A nanobody against a dihydrodipicolinate synthase family protein, one variant at a time

The residue that gives this site its character is a histidine in the first strand of the target, with greasy neighbours on either side. It can hydrogen-bond, it can stack against a ring, and its strand has backbone groups free to pair with a binder loop. The target is a dihydrodipicolinate synthase family protein from Bacillaceae, and the chain used here may be only one domain of it.

Target sequence: MLKEPFHIAVPTAFFEDESINIQGTIDHIRYLYKQGVKSVLVCGTTGEQHSLNSNEKIEILDRIVTEKELINNMEIIFGVSSIRQKEAEELAKNIRDTNISGILLGYPPYILPTQAEALIYTKTIINHCKKPTILYNNPNRTGFDLSPDKTHYYKVF

The binder is a nanobody, numbered here sequentially along its chain.

Starting nanobody: QVQLVETGGGLVQPGGSLRLSCAASGFTFSKYGMGWARQVPGKGLEWVSYINTEGTAKYQDSVKGRFTISRDNAKSTVYLQMNSLKPEDTAVYYCATTGQFGGQIFFIESWGQGTQVTVSS

Predicted starting complex, target first:
């Protein structure tokens, strides 16, 4: 259940060679936790110079789920976006049996789905992860605007 | 490269006013919501206000009626007019871009150095 009204989208940390800095990312989340932040989004930002691939997202996920104090006492929302559908399904399967609180779902990049295709994709990902799902709908990026009546059906999860 | 630069902080007596500004660059400003958060001594980080791309504003209960958020898309700038300031408003104020997804507001952590507001006699 996603209950918190204040969310911070946390950028992924990188080393100088631009490889992901998992410990730095976790340390930042822990800092926010100690500052009283109760809900964070990880791997949800798009537009970083070095976008995360699906393997990098899985590495971050695997580490976050071992941080028991954080994952048991914070809402941790995990981004499932900007990757191909097969990779999003795999990531969703890896999220399912974790204490991740929910996902932020975006569509694969550079794809203009019909309303029906967007519904099928959304249901497919939700069926794999079984988590509360927040829908990302940015018409300026996707060229697609999910109708209000269809977005109402996705809210429940 | 996203850059957010907060200005306009300072020392003010209780009951006074300040206007904070946040100059933004490195992204299409008009396509993002904007918000203010503050680091309160002893309480940590809390949200203050946000304004969406359509100009609809929301406020933390403790600042409603005293603070007004606004934006100027032509100048890529968001403002926070703070009136009737109280000692409890003392904090470092940060601006941030926001996203609204599924009825939830996300503050995207790409923040500058912030601007200190101190309210004391």
């Amino acid at each position: 259940m996603l209950k918190e009204p204040f969310h911070i989208a946390v950028p992924t940390a990188f080393f100088e060679d631009e490889s992901i800095n998992i410990q730095g990312t976790i340390d930042h989340i822990r800092y926010l936790y100690k500052q009283g932040v109760k809900s964070v989004l990880v791997c949800g930002t798009t537009g970083e110079q070095h976008s995360l691939n699906s393997n990098e997202k899985i590495e971050i996920l695997d580490r976050i789920v071992t941080e028991k104090e954080l994952i048991n006492n914070m809402e941790i929302i995990f981004g499932v976006s900007s990757i191909r559908q097969k990779e999003a399904e795999e990531l969703a399967k890896n999220i399912r049996d974790t204490n991740i609180s929910g996902i932020l779902l975006g569509y694969p990049p550079y794809i203009l789905p019909t309303q029906a295709e967007a519904l099928i994709y959304t249901k497919t990902i939700i069926n794999h992860c079984k988590k509360p799902t927040i829908l990302y709908n940015n018409p300026n990026r996707t060229g697609f605007d999910l109708s209000p009546d269809k977005t109402h059906y996705y809210k429940v999860f | 490269q996203v850059q957010l630069v907060e200005t306009g902080g300072g020392l003010v007596q209780p009951g006074g006013s300040l206007r904070l500004s946040c100059a933004a660059s490195g992204f299409t400003f008009s396509k993002y919501g904007m918000g203010w958060a503050r680091q309160v001594p002893g309480k940590g980080l809390e949200w203050v206000s946000y304004i969406n791309t359509e100009g609809t504003a929301k406020y933390q209960d403790s600042v409603k009626g005293r603070f007004t958020i606004s934006r100027d898309n032509a100048k890529s700038t968001v403002y926070l007019q703070m009136n009737s300031l109280k000692p409890e408003d003392t904090a470092v104020y940060y601006c941030a871009t926001t996203g609204q997804f599924g009825g939830q507001i996300f503050f995207i952590e790409s923040w500058g150095q912030g601007t200190q507001v101190t309210v004391s006699s």

The effects on binding described below all come from a computed score of the interface, and the structures are models too; nothing has been measured.

The histidine is His7, in the strand Phe6-His7-Ile8-Ala9. In the starting model, the binder's CDR3 covers it. Gln104 hydrogen-bonds to His7, and Phe106 packs on His7, Leu41, Ile77 and Ile134. Phe107 packs on Phe6 while its backbone pairs with His7 and Ala9. Glu109 reaches His28, and Phe101 sits on Leu104 and Tyr136. This design is the first template.

1. For the I108Y + E109Q variant, with both substitutions late in CDR3, the interface with the target is predicted to bind about as well as before. In the template, Ile108 only grazes the target's Ala9, whereas Tyr108 packs on it. Gln109 gives up Glu109's packing on Ile8 and its hydrogen bond to His28, keeping only a light touch on Ala9. The larger Tyr108 surface may offset that loss. The template stays.

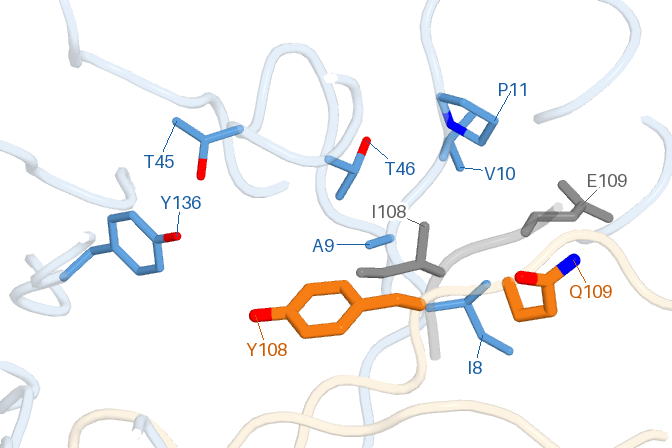
I108Y and E109Q near target residues Ile8, Ala9 and Pro11, with the old side chains in gray, the new ones in orange and the target's residues in blue. Each close-up shows one of several predicted models, with close polar atoms joined by dashes; a bond that most other predictions lack is treated as absent in the text.

2. One would expect the F101M + Q104S + I108T variant, compared with the template, to bind the target far more weakly. Phe101 packs on the target's Leu104 and Tyr136, and Gln104 bonds to His7 and covers Ile134; Ile108 does little. The model of the variant finds no dependable placement, so its new contacts cannot be read. Serine is much shorter than glutamine and probably leaves His7 poorly covered. The template is unchanged.

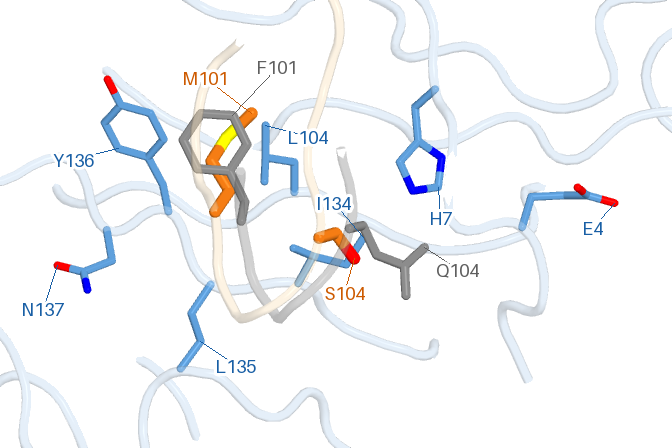
F101M and Q104S near target residues His7, Leu104, Ile134 and Tyr136.

3. The F106Y + E109D variant should bind the target far less tightly than the template, by prediction. Phe106 is buried among the target's His7, Leu41, Ile77 and Ile134, and Glu109 packs on Ile8 and bonds to His28. Again the modelled complex is too uncertain to show what replaces them. Tyrosine adds a polar hydroxyl to a mostly greasy setting, a likely cost, though the aspartate may share the blame. The template stays.

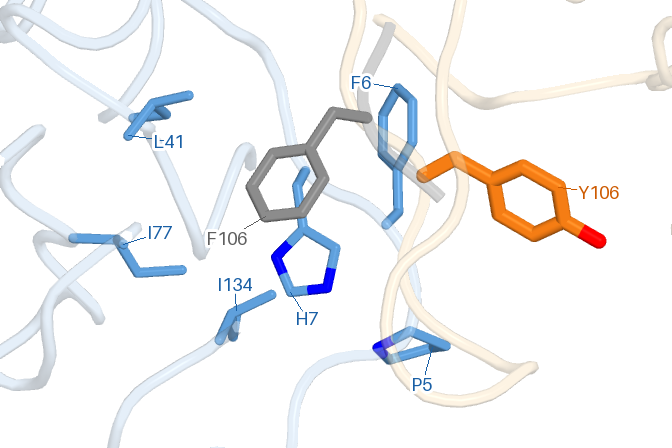
F106Y, laid onto the earlier design's pose, near target residues His7, Leu41, Ile77 and Ile134.

4. Scoring of Q104R + F106H against the target places it far below the template, a large predicted loss. Both positions lie over His7: Gln104 bonds to it and Phe106 packs on it, and both also touch Ile134. No trustworthy arrangement emerges for the variant. Arginine brings a positive charge and histidine a more polar ring, and neither looks at home beside Leu41 and Ile134. The template is kept.

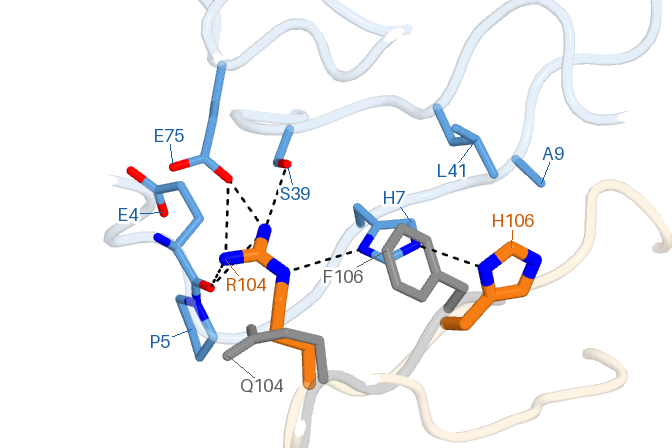
Q104R and F106H near target residues Glu4, His7 and Leu41.

5. The predicted binding call for G102A + F107V against the target is a large loss. Gly102 merely brushes Ile134 and Leu135. Phe107 does more, with its ring on the target's Phe6 and its backbone paired with His7 and Ala9. Valine could in principle keep the backbone pairing, but it has no ring and less surface to offer Phe6, which may be the problem. The variant's own contacts are not resolved, and the template stays.

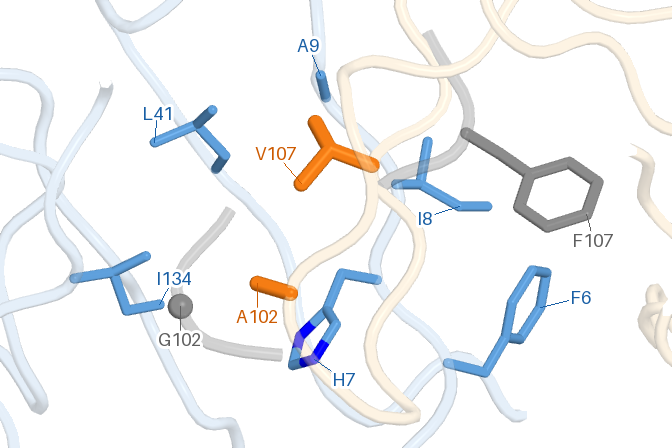
F107V and G102A, laid onto the earlier design's pose, near target residues Phe6, His7, Ala9 and Ile134.

6. For the Q104L + F107S variant, the interface with the target is predicted to bind far worse. Leucine is close to glutamine in size but cannot hydrogen-bond to His7 through its side chain. Serine, small and polar, replaces the ring that Phe107 lays on Phe6. Either loss could matter, and without a settled model the two cannot be separated. The template carries on unchanged.

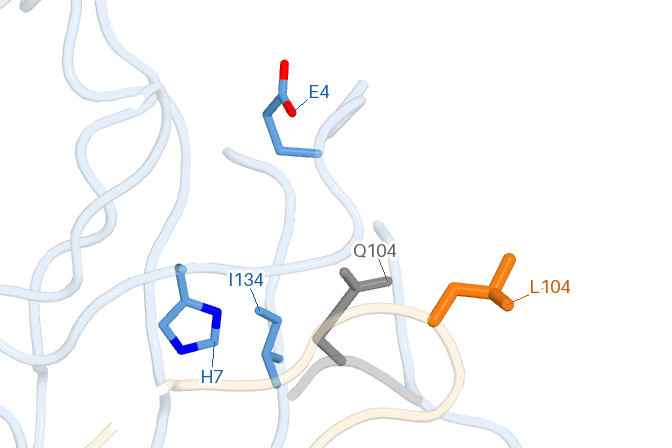
Q104L near target residues Glu4, His7 and Ile134.

7. One would expect the G102R + F107R variant, compared with the template, to bind the target far more weakly. Two arginines enter CDR3, one at a glycine that lightly touches Ile134 and Leu135, the other in place of the ring on Phe6. The model gives no reliable view of where they go. Placing positive charge against greasy target residues is the likely difficulty. The template stays.

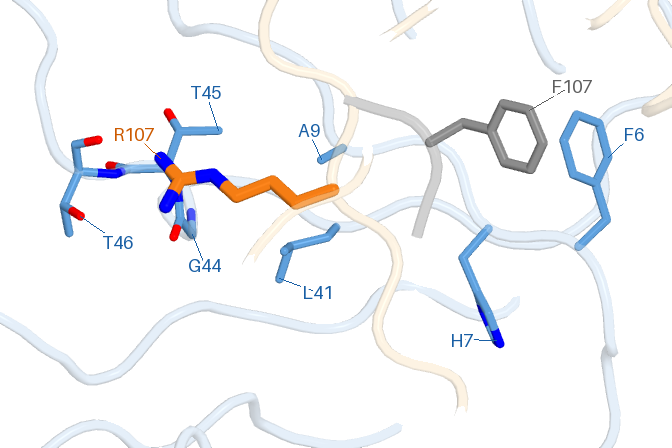
F107R, laid onto the earlier design's pose, near target residues Phe6, His7 and Ala9.

8. The F101V + Q104D variant should, on the computed score, bind the target far less tightly than the template. Phe101 supplies packing on the target's Leu104 and Tyr136, and Gln104 supplies the bond to His7. Valine is smaller than phenylalanine and probably fills less of that space; aspartate is shorter than glutamine and charged. The predicted complex is too unsettled to say which matters more. The template is retained.

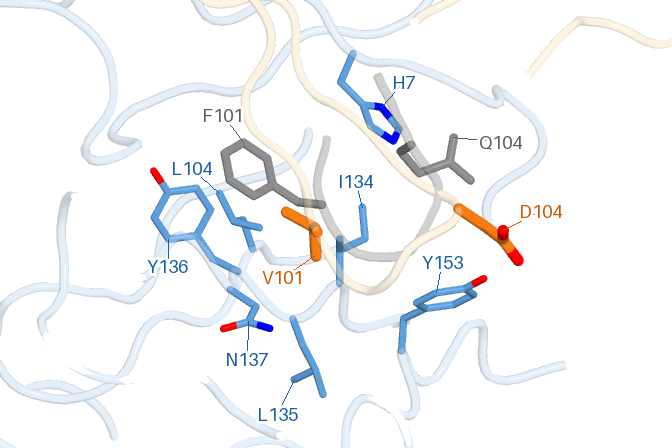
F101V and Q104D near target residues His7, Leu104, Ile134 and Tyr136.

9. Scoring of K31A + E109K against the target places it far below the template, as a prediction. Lys31, in CDR1, packs on the target's Asn140, at the margin of the site. Glu109 packs on Ile8 and bonds to His28. Lysine reverses the charge at 109, which probably suits a neighbouring histidine less well than an acid does. No firm contacts can be assigned to the variant, and the template stays.

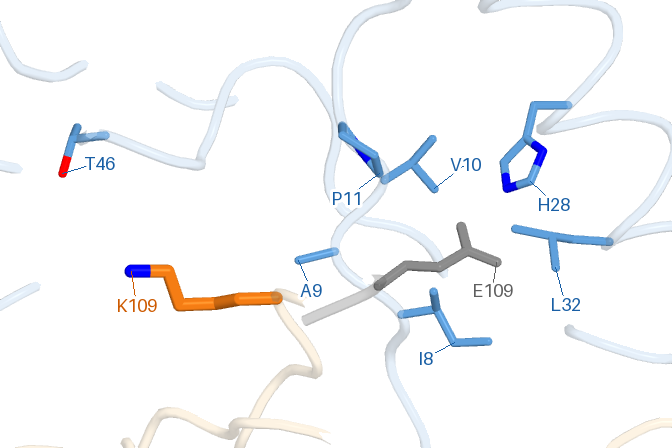
E109K, laid onto the earlier design's pose, near target residues Ile8, Ala9 and His28.

10. The predicted binding call for K31E + F106L + I108V against the target is a large loss. Lys31 touches Asn140, and Ile108 barely meets Ala9. Phe106 is the substantial contact, resting on His7, Leu41, Ile77 and Ile134. Leucine stays greasy but lacks the flat ring that can stack on a histidine, a plausible reason for the drop. The model is not certain enough to confirm it. The template is unchanged.

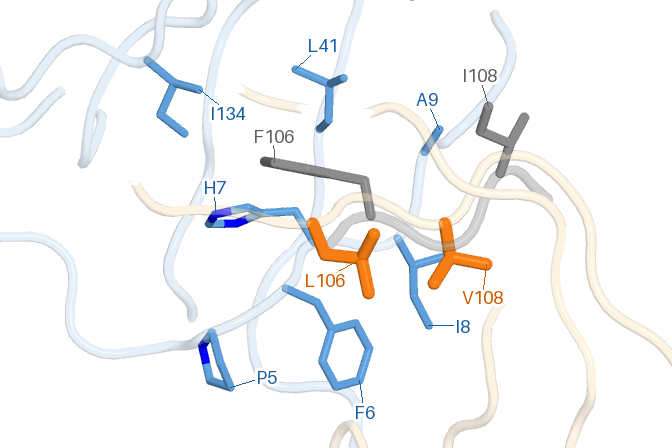
F106L and I108V near target residues His7, Ala9, Leu41 and Ile134.

11. For the Q104S + I105N variant, the interface with the target is predicted to bind far worse. Gln104 bonds to His7 and packs on Ile134, while Ile105 lies lightly against Pro5 and His7. The substitutions leave a shorter side chain at 104 and a polar one at 105. Asparagine is probably a poor match for the greasy surface around Pro5, though the uncertain model cannot show this. The template stays.

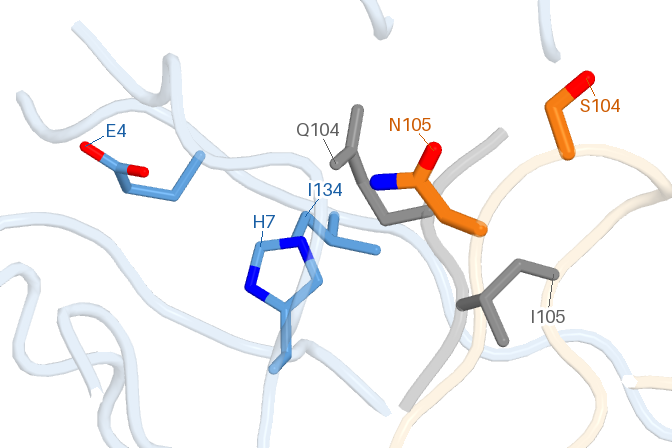
Q104S and I105N, laid onto the earlier design's pose, near target residues Glu4, His7 and Ile134.

12. One would expect the Q104H + I108G variant, compared with the template, to bind the target more tightly. His104 keeps the hydrogen bond to the target's His7 and the packing on Ile134, then adds packing on Leu2 and a bond to the backbone of Glu4. Gly108 still only skims Ala9. The binder also shifts: the backbone of Ile105 now pairs with Pro5 and His7, while Phe101 leaves Leu104 and Phe106 leaves Ile77. A ring that can also hydrogen-bond seems well suited to His7. This variant becomes the new template, carrying both substitutions forward.

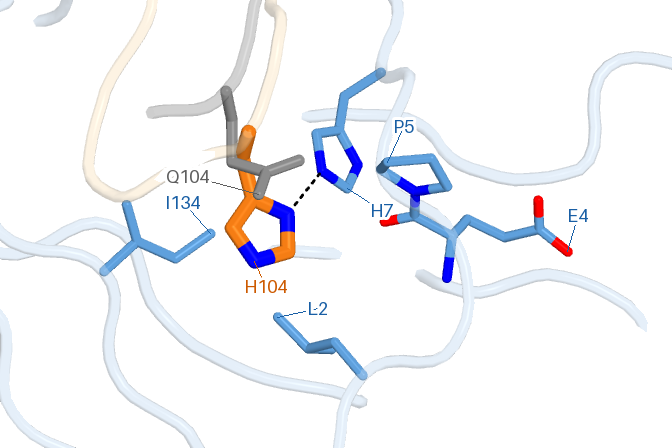
Q104H near target residues Leu2, Glu4, His7 and Ile134.

13. The T53S + E54P + F107P variant should bind the target far less tightly than the template, by prediction. Thr53 and Glu54, in CDR2, make no lasting contact with the target. Phe107 is central, with its ring on Phe6 and its backbone paired with His7 and Ala9. Proline lacks the ring and has one fewer backbone group for hydrogen bonding, so it probably disturbs both roles. The variant's model is unresolved, and the template from the previous paragraph stays.

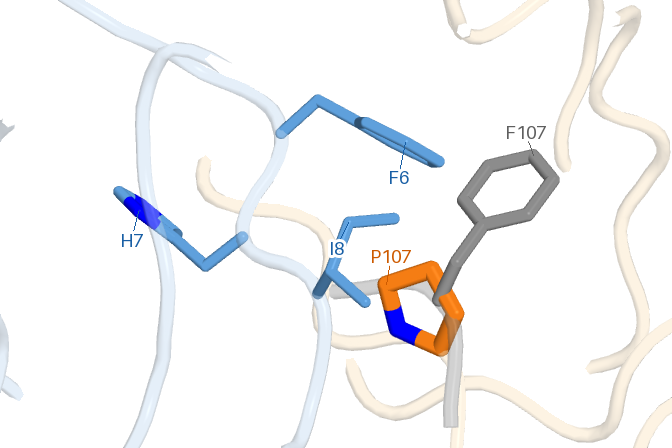
F107P near target residues Phe6, His7 and Ile8.

14. Scoring of I105L + E109S against the target places it above the template, a predicted improvement. Leu105 now packs on the target's Phe6 and keeps a backbone bond with His7, though the one with Pro5 goes. Ser109 only lightly touches Ile8, Ala9, Pro11 and His28, where Glu109 had packed on Ala9 and Pro11. The pose shifts again, and framework residues Leu45 and Trp47 move onto Phe6 and Pro5. The added greasy contact with Phe6 may explain the result. Both substitutions join the template.

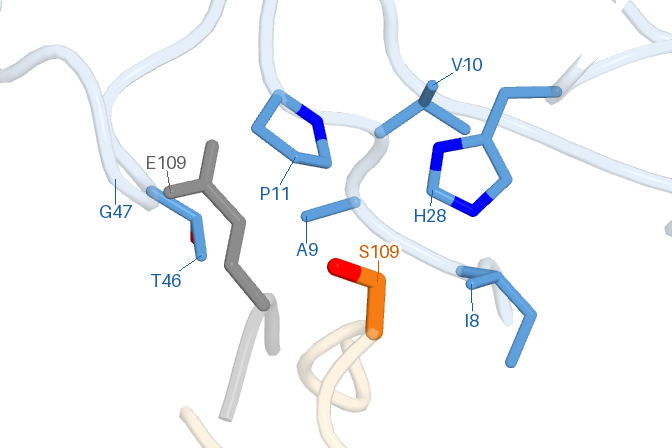
E109S near target residues Ile8, Ala9, Pro11 and His28.

15. The predicted binding call for Y32F + L105W + F106L against the target is a large loss. Tyr32, in CDR1, has no steady contact in this template. Leu105 packs on Phe6, and Phe106 covers His7 and Leu41. Leu106 again gives up the ring facing His7, a likely weakness, but tryptophan's bulk at 105 arrives with it and the model resolves neither. The template stays.

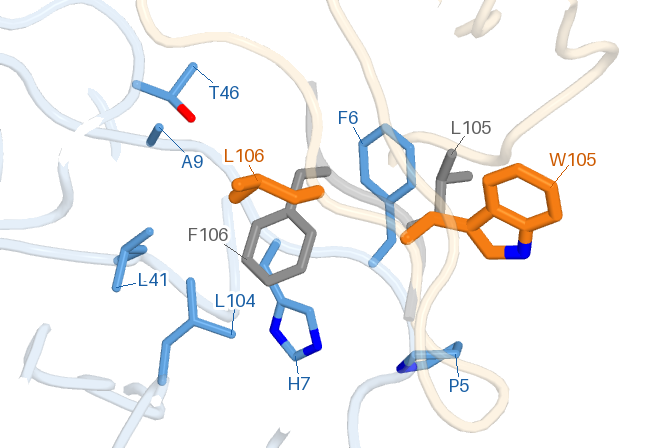
F106L and L105W near target residues Pro5, Phe6, His7 and Leu41.

16. For the T98A + F101I + L105F variant, the interface with the target is predicted to bind better. Ile101 packs on Leu104, Ile134, Tyr136 and Phe144, where Phe101 had kept only Tyr136. Phe105 holds backbone bonds with Pro5 and His7 but loses the side-chain packing on Phe6. Ala98 grazes Leu146, and Tyr32 gains a hydrogen bond to Asp145. The wider greasy contact at 101 is a reasonable explanation, though three substitutions came together. All three enter the new template.

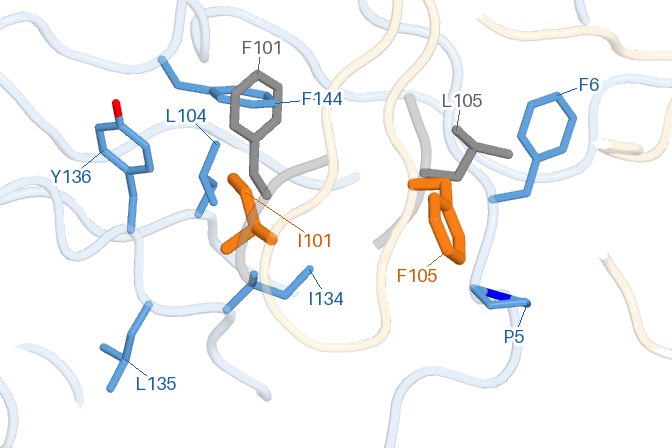
F101I and L105F near target residues Pro5, Phe6, Leu104, Ile134, Tyr136 and Phe144.

17. One would expect the H104Q + F107G variant, compared with the template, to bind the target more weakly. Gln104 retains the bond to His7 and the contact with Ile134 but drops the packing on Leu2 and His7. Gly107 retains the backbone pairing with His7 and Ala9 but has no side chain to lay on Phe6. Tyr32 also loses its contacts with Asp145. Less greasy and aromatic surface probably accounts for the drop. The template is unchanged.

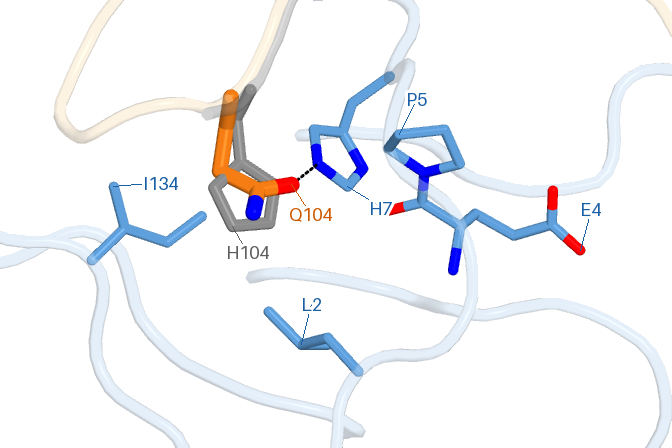
H104Q near target residues Leu2, Glu4, His7 and Ile134.

The best design is therefore the T98A + F101I + L105F variant, which also carries Q104H, I108G and E109S from earlier templates. It is predicted to bind far better than the starting nanobody.

Final nanobody: QVQLVETGGGLVQPGGSLRLSCAASGFTFSKYGMGWARQVPGKGLEWVSYINTEGTAKYQDSVKGRFTISRDNAKSTVYLQMNSLKPEDTAVYYCATAGQIGGHFFFGSSWGQGTQVTVSS

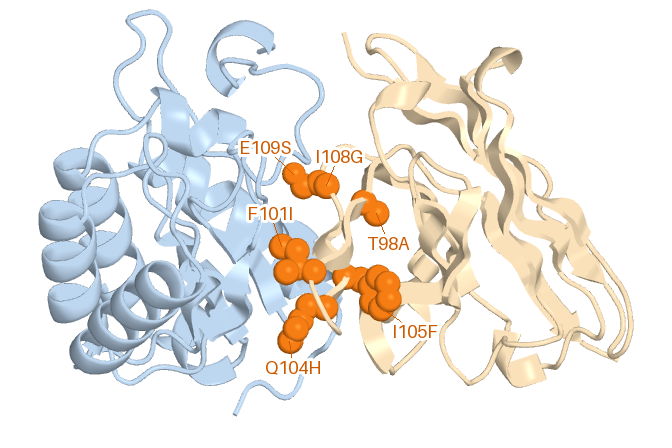
The whole final complex, with the target in pale blue, the binder in pale orange and the side chains that differ from the start shown as orange spheres.

What this target wants, as far as the predictions go, is a CDR3 that pairs with the first strand through its backbone and covers it with greasy and aromatic side chains. At 104, over His7, they favor histidine, then glutamine; serine, leucine, arginine and aspartate all appear in variants that fare far worse. At 106, phenylalanine is best kept, since tyrosine, histidine and leucine all coincide with large losses. At 107, a phenylalanine on Phe6 is likewise favored over valine, serine, arginine, proline and glycine. These failures always came with other substitutions, so they are strong hints and not isolated proofs.

Position 105 favors a greasy residue: leucine and phenylalanine appear in improved designs, asparagine and tryptophan in poor ones. At 101, isoleucine makes broad contact with Leu104, Ile134, Tyr136 and Phe144 in the final model, though methionine and valine sat in failed variants of an earlier template. Position 109 does not need its acid, because glutamine is tolerated and serine sits in the best design; lysine and aspartate are riskier. Position 108 touches little and accepts glycine or tyrosine. The roles of 31 and 102 remain open. Beyond CDR3, Tyr32 on Asp145 and Pro148, and Leu45 and Trp47 on Phe6, are contacts worth preserving. Above all, the predictions argue against putting charge or small polar groups where the loop meets Phe6, His7 and Ile134.